# Reshaping a nanobody interface with an OmpR/PhoB-type domain

The starting design was a 115-residue nanobody that sat against helices and adjoining loops of an OmpR/PhoB-type domain-containing protein from Brucellaceae, using its CDRs and part of its framework.

Target sequence: MERNPTIELEDAPLTRGQKNIVDALAAIYPRRIYINDLVDNVYAFDPNGGPDNAHNTVRVQISHLRKRLPSYGWTIPMNHRGAGNHGYYCLEPVANDNVPAADRRAAA

Starting nanobody: QLQLVESGGGLVQAGGSMRLSCAASRNVGSFLTGWHRQAPGKQRELVAKIFSSSPTYADSVKGRFTISRDNTKNTVYLQMNSLKVEDTAVYYCAARDYSEAEPYWGQGTQVTVSS

Predicted starting complex, target first:
């Protein structure tokens, strides 16, 4: 495993909610995670377990991340099965050397 | 199996500074670690957290508090500057391995900011 998304995405200009999701996915890279477990990880330090609509909140932020992350050399693949809140999520590197201009560098 | 022990709390005047320490019983470099606080009659709230070298802060403390971690000492720090009376609370250290379901919590240390 040569890429480290925790290091490579450290400087990405993410909102607090987006950063929580990226940190949770980066911690388990390259593994994938089911939405229920991802939501639990995102809100791990929230004493109330997150907002009432936590699954939808996470899915919306993933939609925004899919637009933003490729500029930094990463993606969250579209890999949903069945109802939208039961899918699996992971980080994958953008496979092409012609990554968007915002790509910083490969991890050392 | 992971123990967290907070220290460094006490009484401080408004505008003052204080550093909290959280000693972990083993290496927490791969953990999400952080500080929460609970004032009387209020819910516990996140103050600061750090994963790897990337900190996140509550808006109410941003610019005044700094979280850091020394993995050689298994210790997480919270440097609190420009303290206000509303910062008065019990401060708790927390650590979570993302592969585990439950975070670990310390027992808490009281911080009292007097005017």
């Amino acid at each position: 495993m040569e890429r480290n998304p925790t290091i490579e995405l450290e400087d990405a200009p993410l909102t607090r909610g987006q950063k929580n999701i990226v940190d949770a996915l980066a911690a388990i890279y390259p593994r994938r995670i089911y939405i229920n477990d991802l939501v639990d990880n995102v809100y791990a330090f929230d004493p109330n377990g997150g907002p009432d609509n936590a699954h939808n909140t996470v899915r919306v932020q993933i939609s925004h991340l899919r637009k933003r992350l490729p500029s930094y050399g990463w993606t969250i693949p579209m890999n949903h099965r069945g109802a939208g809140n039961h899918g699996y999520y992971c980080l994958e590197p953008v496979a092409n050397d012609n990554v968007p201009a915002a790509d910083r560098r490969a991890a050392a | 199996q992971l123990q967290l022990v907070e220290s460094g709390g006490g009484l401080v005047q408004a505008g003052g500074s204080m550093r909290l320490s959280c000693a972990a019983s083993r290496n927490v470099g791969s953990f999400l670690t952080g500080w929460h606080r609970q004032a009387p009659g209020k819910q516990r709230e996140l103050v600061a957290k750090i994963f790897s070298s990337s900190p996140t802060y509550a808006d109410s403390v941003k610019g005044r508090f700094t979280i850091s971690r020394d993995n050689t000492k298994n210790t997480v720090y919270l440097q609190m500057n420009s303290l206000k009376v509303e910062d008065t609370a019990v401060y708790y250290c927390a650590a979570r391995d993302y592969s585990e379901a439950e975070p670990y919590w310390g027992q808490g240390t009281q911080v009292t900011v007097s005017s």

Numbering runs sequentially along each chain, with no antibody scheme. All structures and outcomes here were computed, so treat them as likely but unverified predictions.

Binder residues L32, H36, L46, K49, A94 and R96 gathered around F45, on a target loop. In CDR2, F51 rested on target T6, D23 and A27, while T56 lay against target R16. In CDR3, Y98 covered target A24, A27 and N41.

## The edges of CDR3 and CDR2

Trial 1 was S99I, and predicted affinity stayed about level with the starting design. S99 in CDR3 had no lasting contact with the target, and isoleucine only grazed target I28 and R31, probably burying too little surface to matter. The starting design remained the current lead.

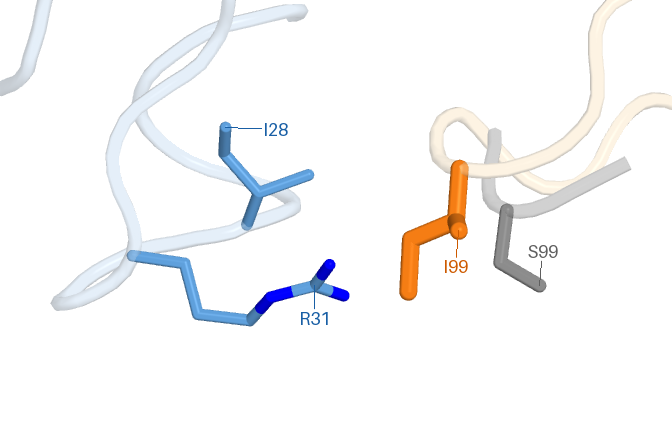
S99I, with the old side chain in gray, the new one in orange, and target I28 and R31 in blue. The close-ups each come from a single predicted structure, whose polar contacts are dashed; some don't hold up in repeat predictions, and the text doesn't count them.

In trial 2, S53G seemed to strongly favor complex formation in the model. S53 in CDR2 had hydrogen-bonded to target E10, whereas glycine only brushed E10 and K19. Nearby, target K19 gave up its hydrogen bond to binder S54 and formed one with the backbone of binder S52. Glycine takes little room and allows unusual backbone angles, so it may have let the loop settle more comfortably. S53G was carried forward.

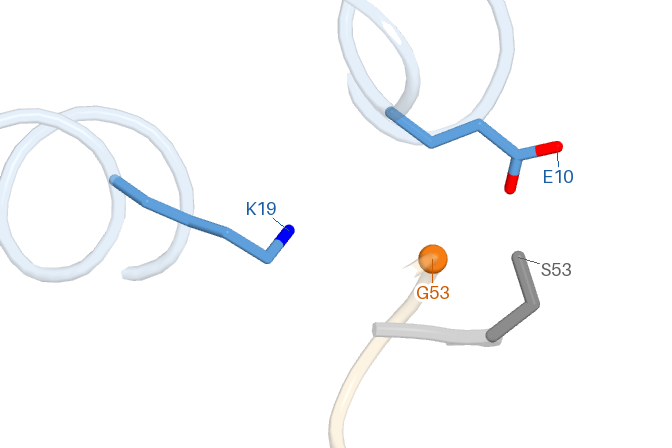
S53G near target E10 and K19, with the old binder laid onto the new pose.

## The F45 pocket and the neighboring CDR2 loop

With T33A in trial 3, the modelled complex seemed far more loosely bound than the current lead. Both threonine and alanine at this CDR1 position made only glancing contact with target F45, but binder S52 lost its hydrogen bonds to target E10 and K19. The branched, polar threonine may have been supporting the surrounding loops, and it stayed.

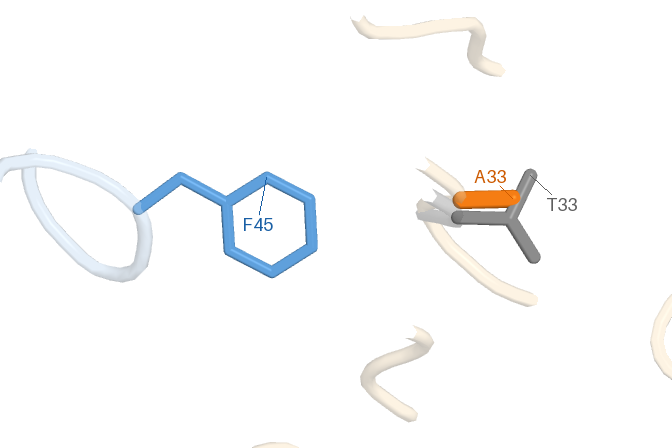
T33A beside target F45.

Trial 4, A94L, produced far looser predicted binding. A94, at the base of CDR3, had sat directly against target F45, and the leucine variant could not be placed reliably on the target. A larger hydrophobic side chain helps only where there is space to fill, and here it probably took room the ring needed. The swap was dropped.

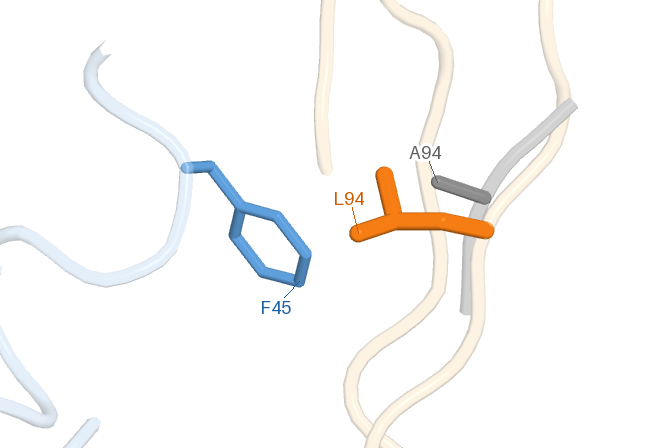
A94L with target F45.

After G53R in trial 5, the modelled interface was plausibly much less stable. Glycine had skimmed target E10 and K19, and arginine only skimmed I7 and E10, without forming a salt bridge. Binder S52 lost its hydrogen bonds to target E10 and K19, and binder T56 came away from target R16. Since glycine also beat serine, this turn seemed to prefer minimal bulk, and G53 stayed.

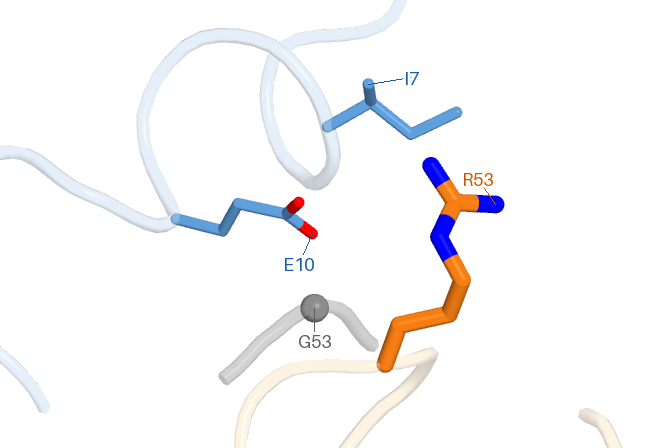
G53R near target I7 and E10, with the old binder laid onto the new pose.

Carrying T33V/G34D in trial 6, the nanobody was predicted to bind far worse than the current lead. Both original CDR1 residues lay at the fringe of target F45, and the variant had no dependable binding pose. Valine removed a hydroxyl, while aspartate added bulk and charge near a hydrophobic pocket. Either could have been responsible, and neither was kept.

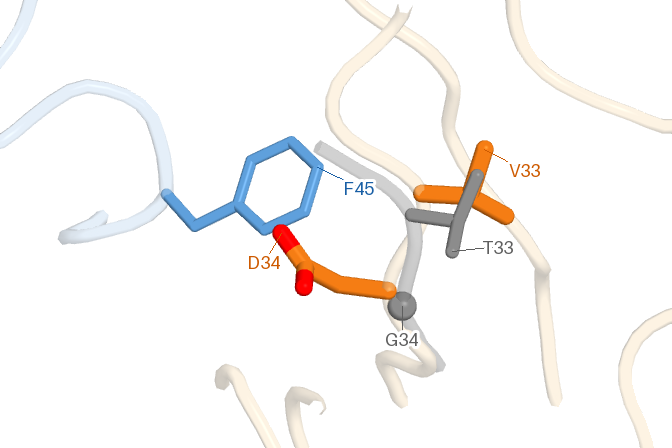
T33V/G34D near target F45, with the variant laid onto the earlier design's pose.

For S52G in trial 7, predicted affinity fell. S52 had hydrogen-bonded to target E10 and, through its backbone, to K19. Glycine made only slight contact with target T6, and K19 returned to binder S54. The lost bonds, or too much flexibility from adjacent glycines, could explain the decline. Serine was retained.

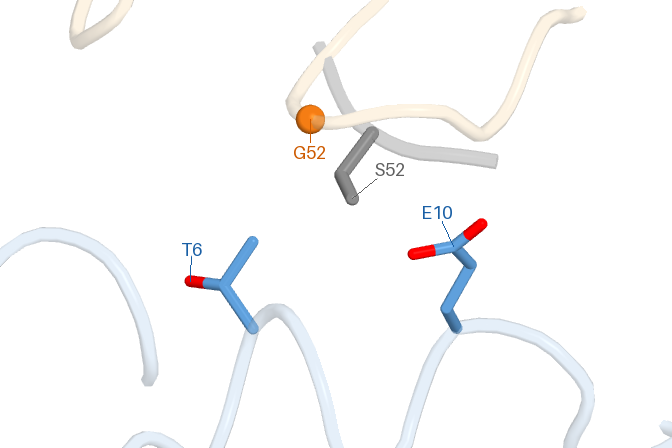
S52G with target T6 and E10.

In trial 8, L32M seemed to strongly disfavor complex formation in the model. L32 in CDR1 had pressed against target F45, and no convincing pose emerged with methionine. Although similarly hydrophobic, methionine is unbranched and more flexible, which suggested that leucine's shape mattered to this wall of the pocket. The current lead stood.

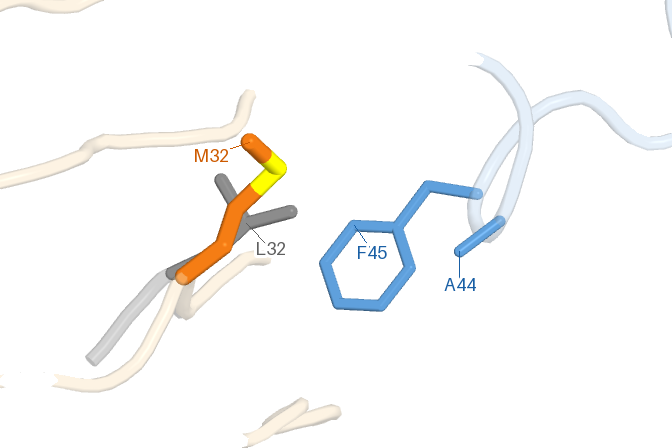
L32M beside target A44 and F45.

With L32W/Y98N in trial 9, the predicted complex seemed far more loosely bound. Besides L32's contact with target F45, the current lead had Y98 lying across target A24, A27 and N41, with a backbone hydrogen bond to N41. The variant's placement was uncertain. Tryptophan may have crowded the pocket and asparagine may have left the helical surface uncovered, but their effects could not be separated. Both were discarded.

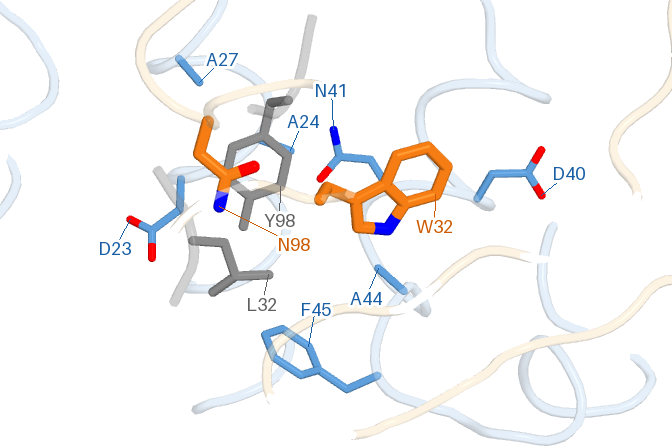
L32W/Y98N with target D23, A24, A27, D40, N41, A44 and F45.

## Target R16 and the CDR3 flank

Trial 10, T56D, produced tighter predicted binding than the current lead. Threonine had rested against target R16, and aspartate kept that contact while adding a salt bridge. A carboxylate complements arginine's positive guanidinium group, and gaining a polar interaction without losing the packing probably explained the improvement. T56D joined S53G in the current lead.

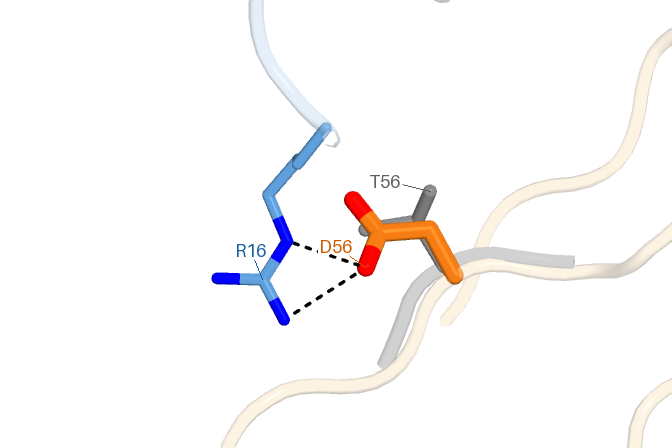
T56D beside target R16.

After A101V in trial 11, the computed interface was plausibly far less stable. Neither alanine nor valine at this CDR3 position held a steady contact with the target. Over in CDR2, S52 lost its hydrogen bonds to target E10 and K19, but the contacts did not show how the swap caused so large a drop. It was not adopted in this trial.

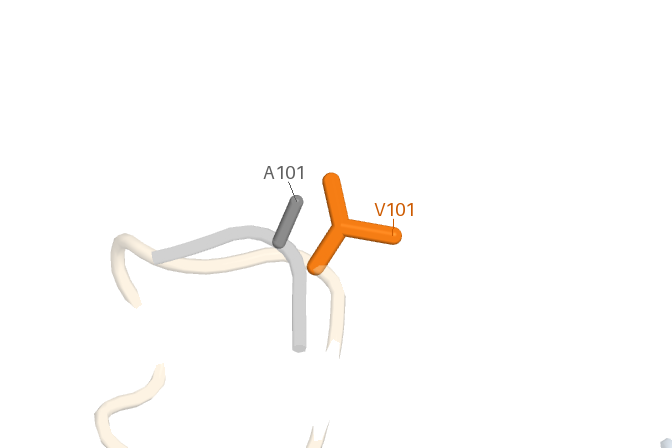
A101V, with no target residue close enough to be drawn.

Carrying D56A in trial 12, the nanobody was expected to bind far worse. Aspartate had supplied packing and a salt bridge to target R16, and the alanine variant lacked a trustworthy pose. A methyl group offers neither the reach nor the polarity of aspartate or threonine, which may have left this edge unanchored. D56 stayed.

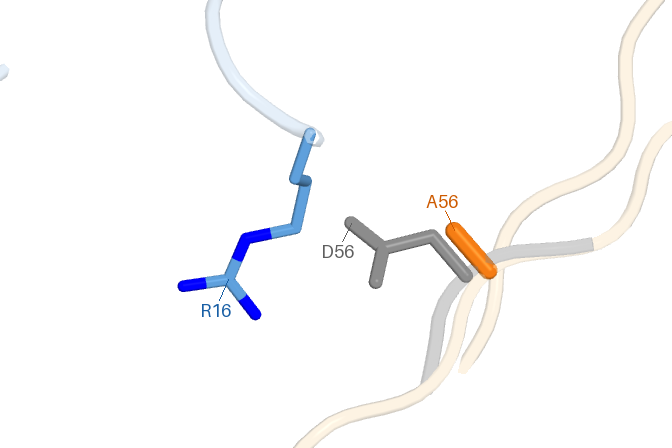
D56A beside target R16.

## The helical face and the pocket rim

For F51W/A94M in trial 13, predicted affinity fell sharply. F51 had fitted against target T6, D23 and A27, and A94 against target F45. With both enlarged, the binder found no well-defined position. Crowding at 94 would agree with the A94L result, but tryptophan could also have contributed. Neither swap was kept.

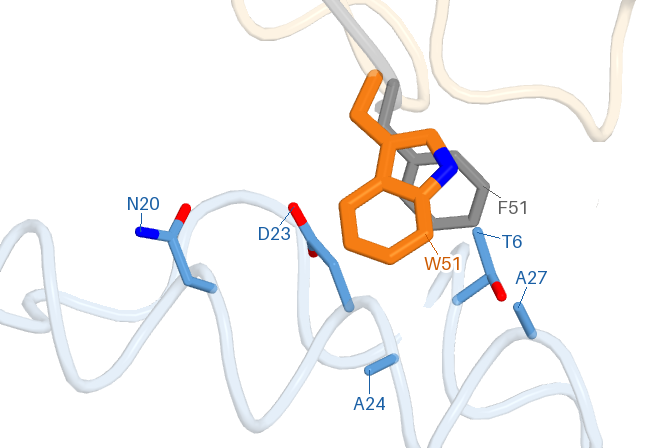
F51W with target T6, N20, D23, A24 and A27, the variant laid onto the earlier design's pose.

In trial 14, P103T seemed to favor complex formation in the model. Proline in CDR3 had grazed target F45, and threonine grazed both A44 and F45. Meanwhile, binder S52 lost its hydrogen bonds to target E10 and K19, and binder Y98 lost a contact with target D23. These changes did not explain the gain, though replacing proline may have relaxed the CDR3 backbone. P103T was carried forward, so the S52 bonds were apparently dispensable in this setting.

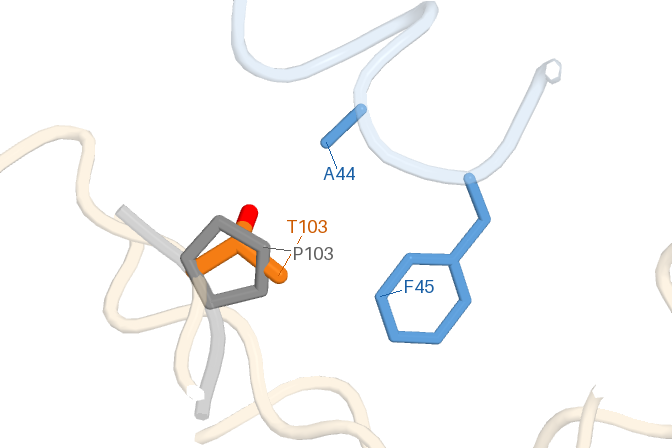
P103T near target A44 and F45.

With Y98V in trial 15, the modelled complex seemed much more loosely bound. Valine kept the packing and backbone hydrogen bond to target N41 but lost tyrosine's contacts with A24 and A27. Binder Q43 also lost its hydrogen bond to target N48, and binder F51 left target T6. Valine was probably too short to span the helical surface, and it was rejected.

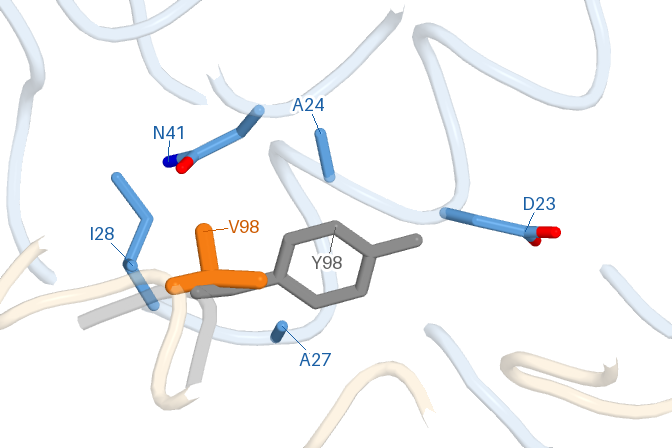
Y98V with target D23, A24, A27, I28 and N41.

Trial 16, Y98L, produced looser predicted binding than the current lead. Leucine preserved the interactions with target N41 and still reached A27, but missed A24. The penalty was smaller than for valine, suggesting that the more of this patch a side chain covered, the better it did. Small alanines leave a shallow surface well suited to an aromatic ring, and Y98 stayed.

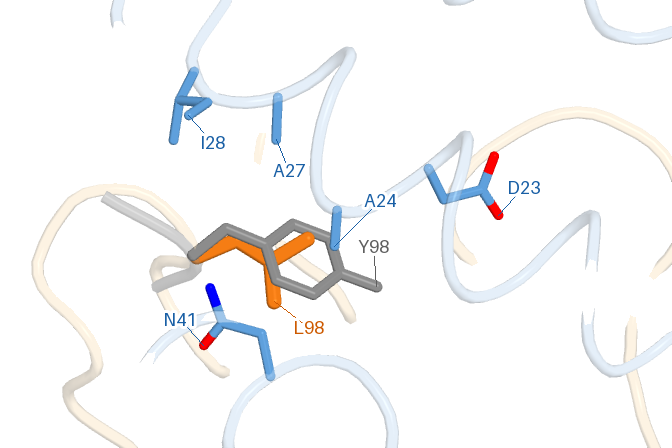
Y98L with target D23, A24, A27, I28 and N41.

## The CDR3 and CDR2 margins

After S99I/A101V in trial 17, the predicted interface was plausibly more stable. S99 had only brushed target I28 and R31, whereas isoleucine nestled against both. A101 had lightly touched target N41, and valine now rested on target D37. The larger side chains probably buried more surface, since even charged residues offer carbon atoms to pack against.

Singly, on earlier leads, S99I had been neutral and A101V strongly harmful. The two may have helped each other, or intervening swaps such as P103T may have repositioned CDR3, so neither can take the credit alone. Both entered the current lead.

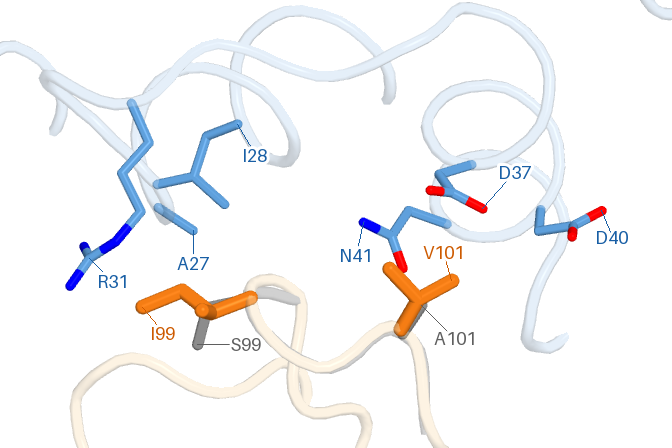
S99I/A101V with target A27, I28, R31, D37, D40 and N41.

Carrying D56Q in trial 18, the nanobody was predicted to bind about as well as the current lead. Glutamine stayed against target R16 and traded the salt bridge for a hydrogen bond to target N20. Taken with threonine and alanine, this suggested that position 56 benefited from packing plus a polar partner, without strictly needing a negative charge. D56 was retained.

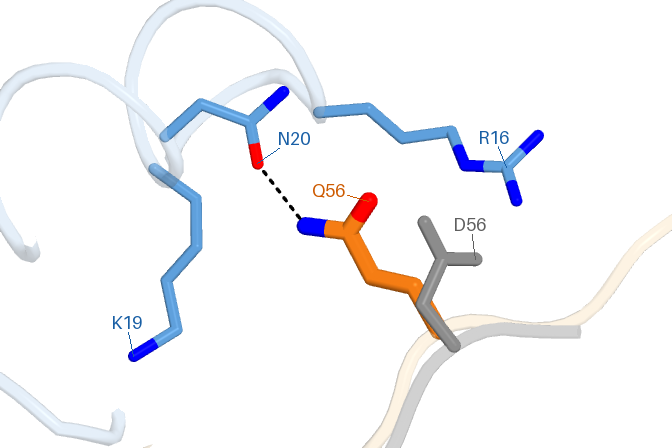
D56Q with target R16, K19 and N20.

## The whole interface

The best design carried S53G/T56D/S99I/A101V/P103T. It had a confidently modelled interface and was predicted to bind far better than the start.

Final nanobody: QLQLVESGGGLVQAGGSMRLSCAASRNVGSFLTGWHRQAPGKQRELVAKIFSGSPDYADSVKGRFTISRDNTKNTVYLQMNSLKVEDTAVYYCAARDYIEVETYWGQGTQVTVSS

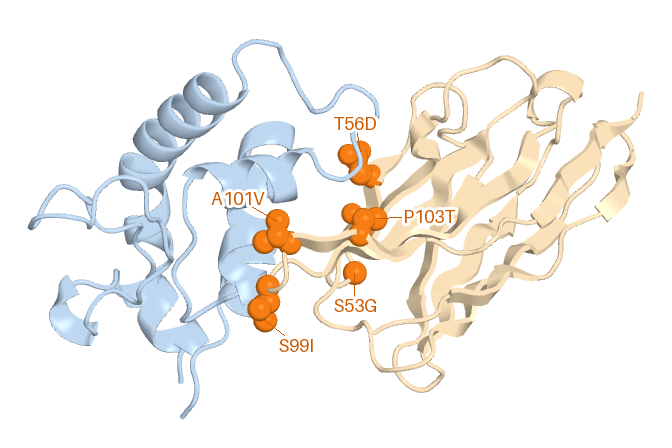
The final complex, with the target in pale blue, the binder in pale orange, and side chains that differ from the start as orange spheres.

The predictions favored a close-fitting pocket for target F45, built from binder L32, H36, L46, K49, A94 and R96, with leucine at 32 and a small side chain at 94. On the helical face, they favored a broad ring at binder 98, alongside the retained F51. Hydrogen bonds from binder Q43, K49 and R96 to target N48, N20 and N41, respectively, were also present, though those positions were never varied.

Around that core, the predictions favored glycine at binder 53, serine at 52, and aspartate or glutamine at 56 against target R16. In CDR3 they favored threonine at 103 and, on that background, the branched hydrophobic pair I99 and V101. They argued against crowding or reshaping the F45 pocket, trimming T33, adding bulk at 53, cutting 56 back to alanine, shortening 98, or assuming that a CDR3 swap would behave the same way once its neighbors had changed.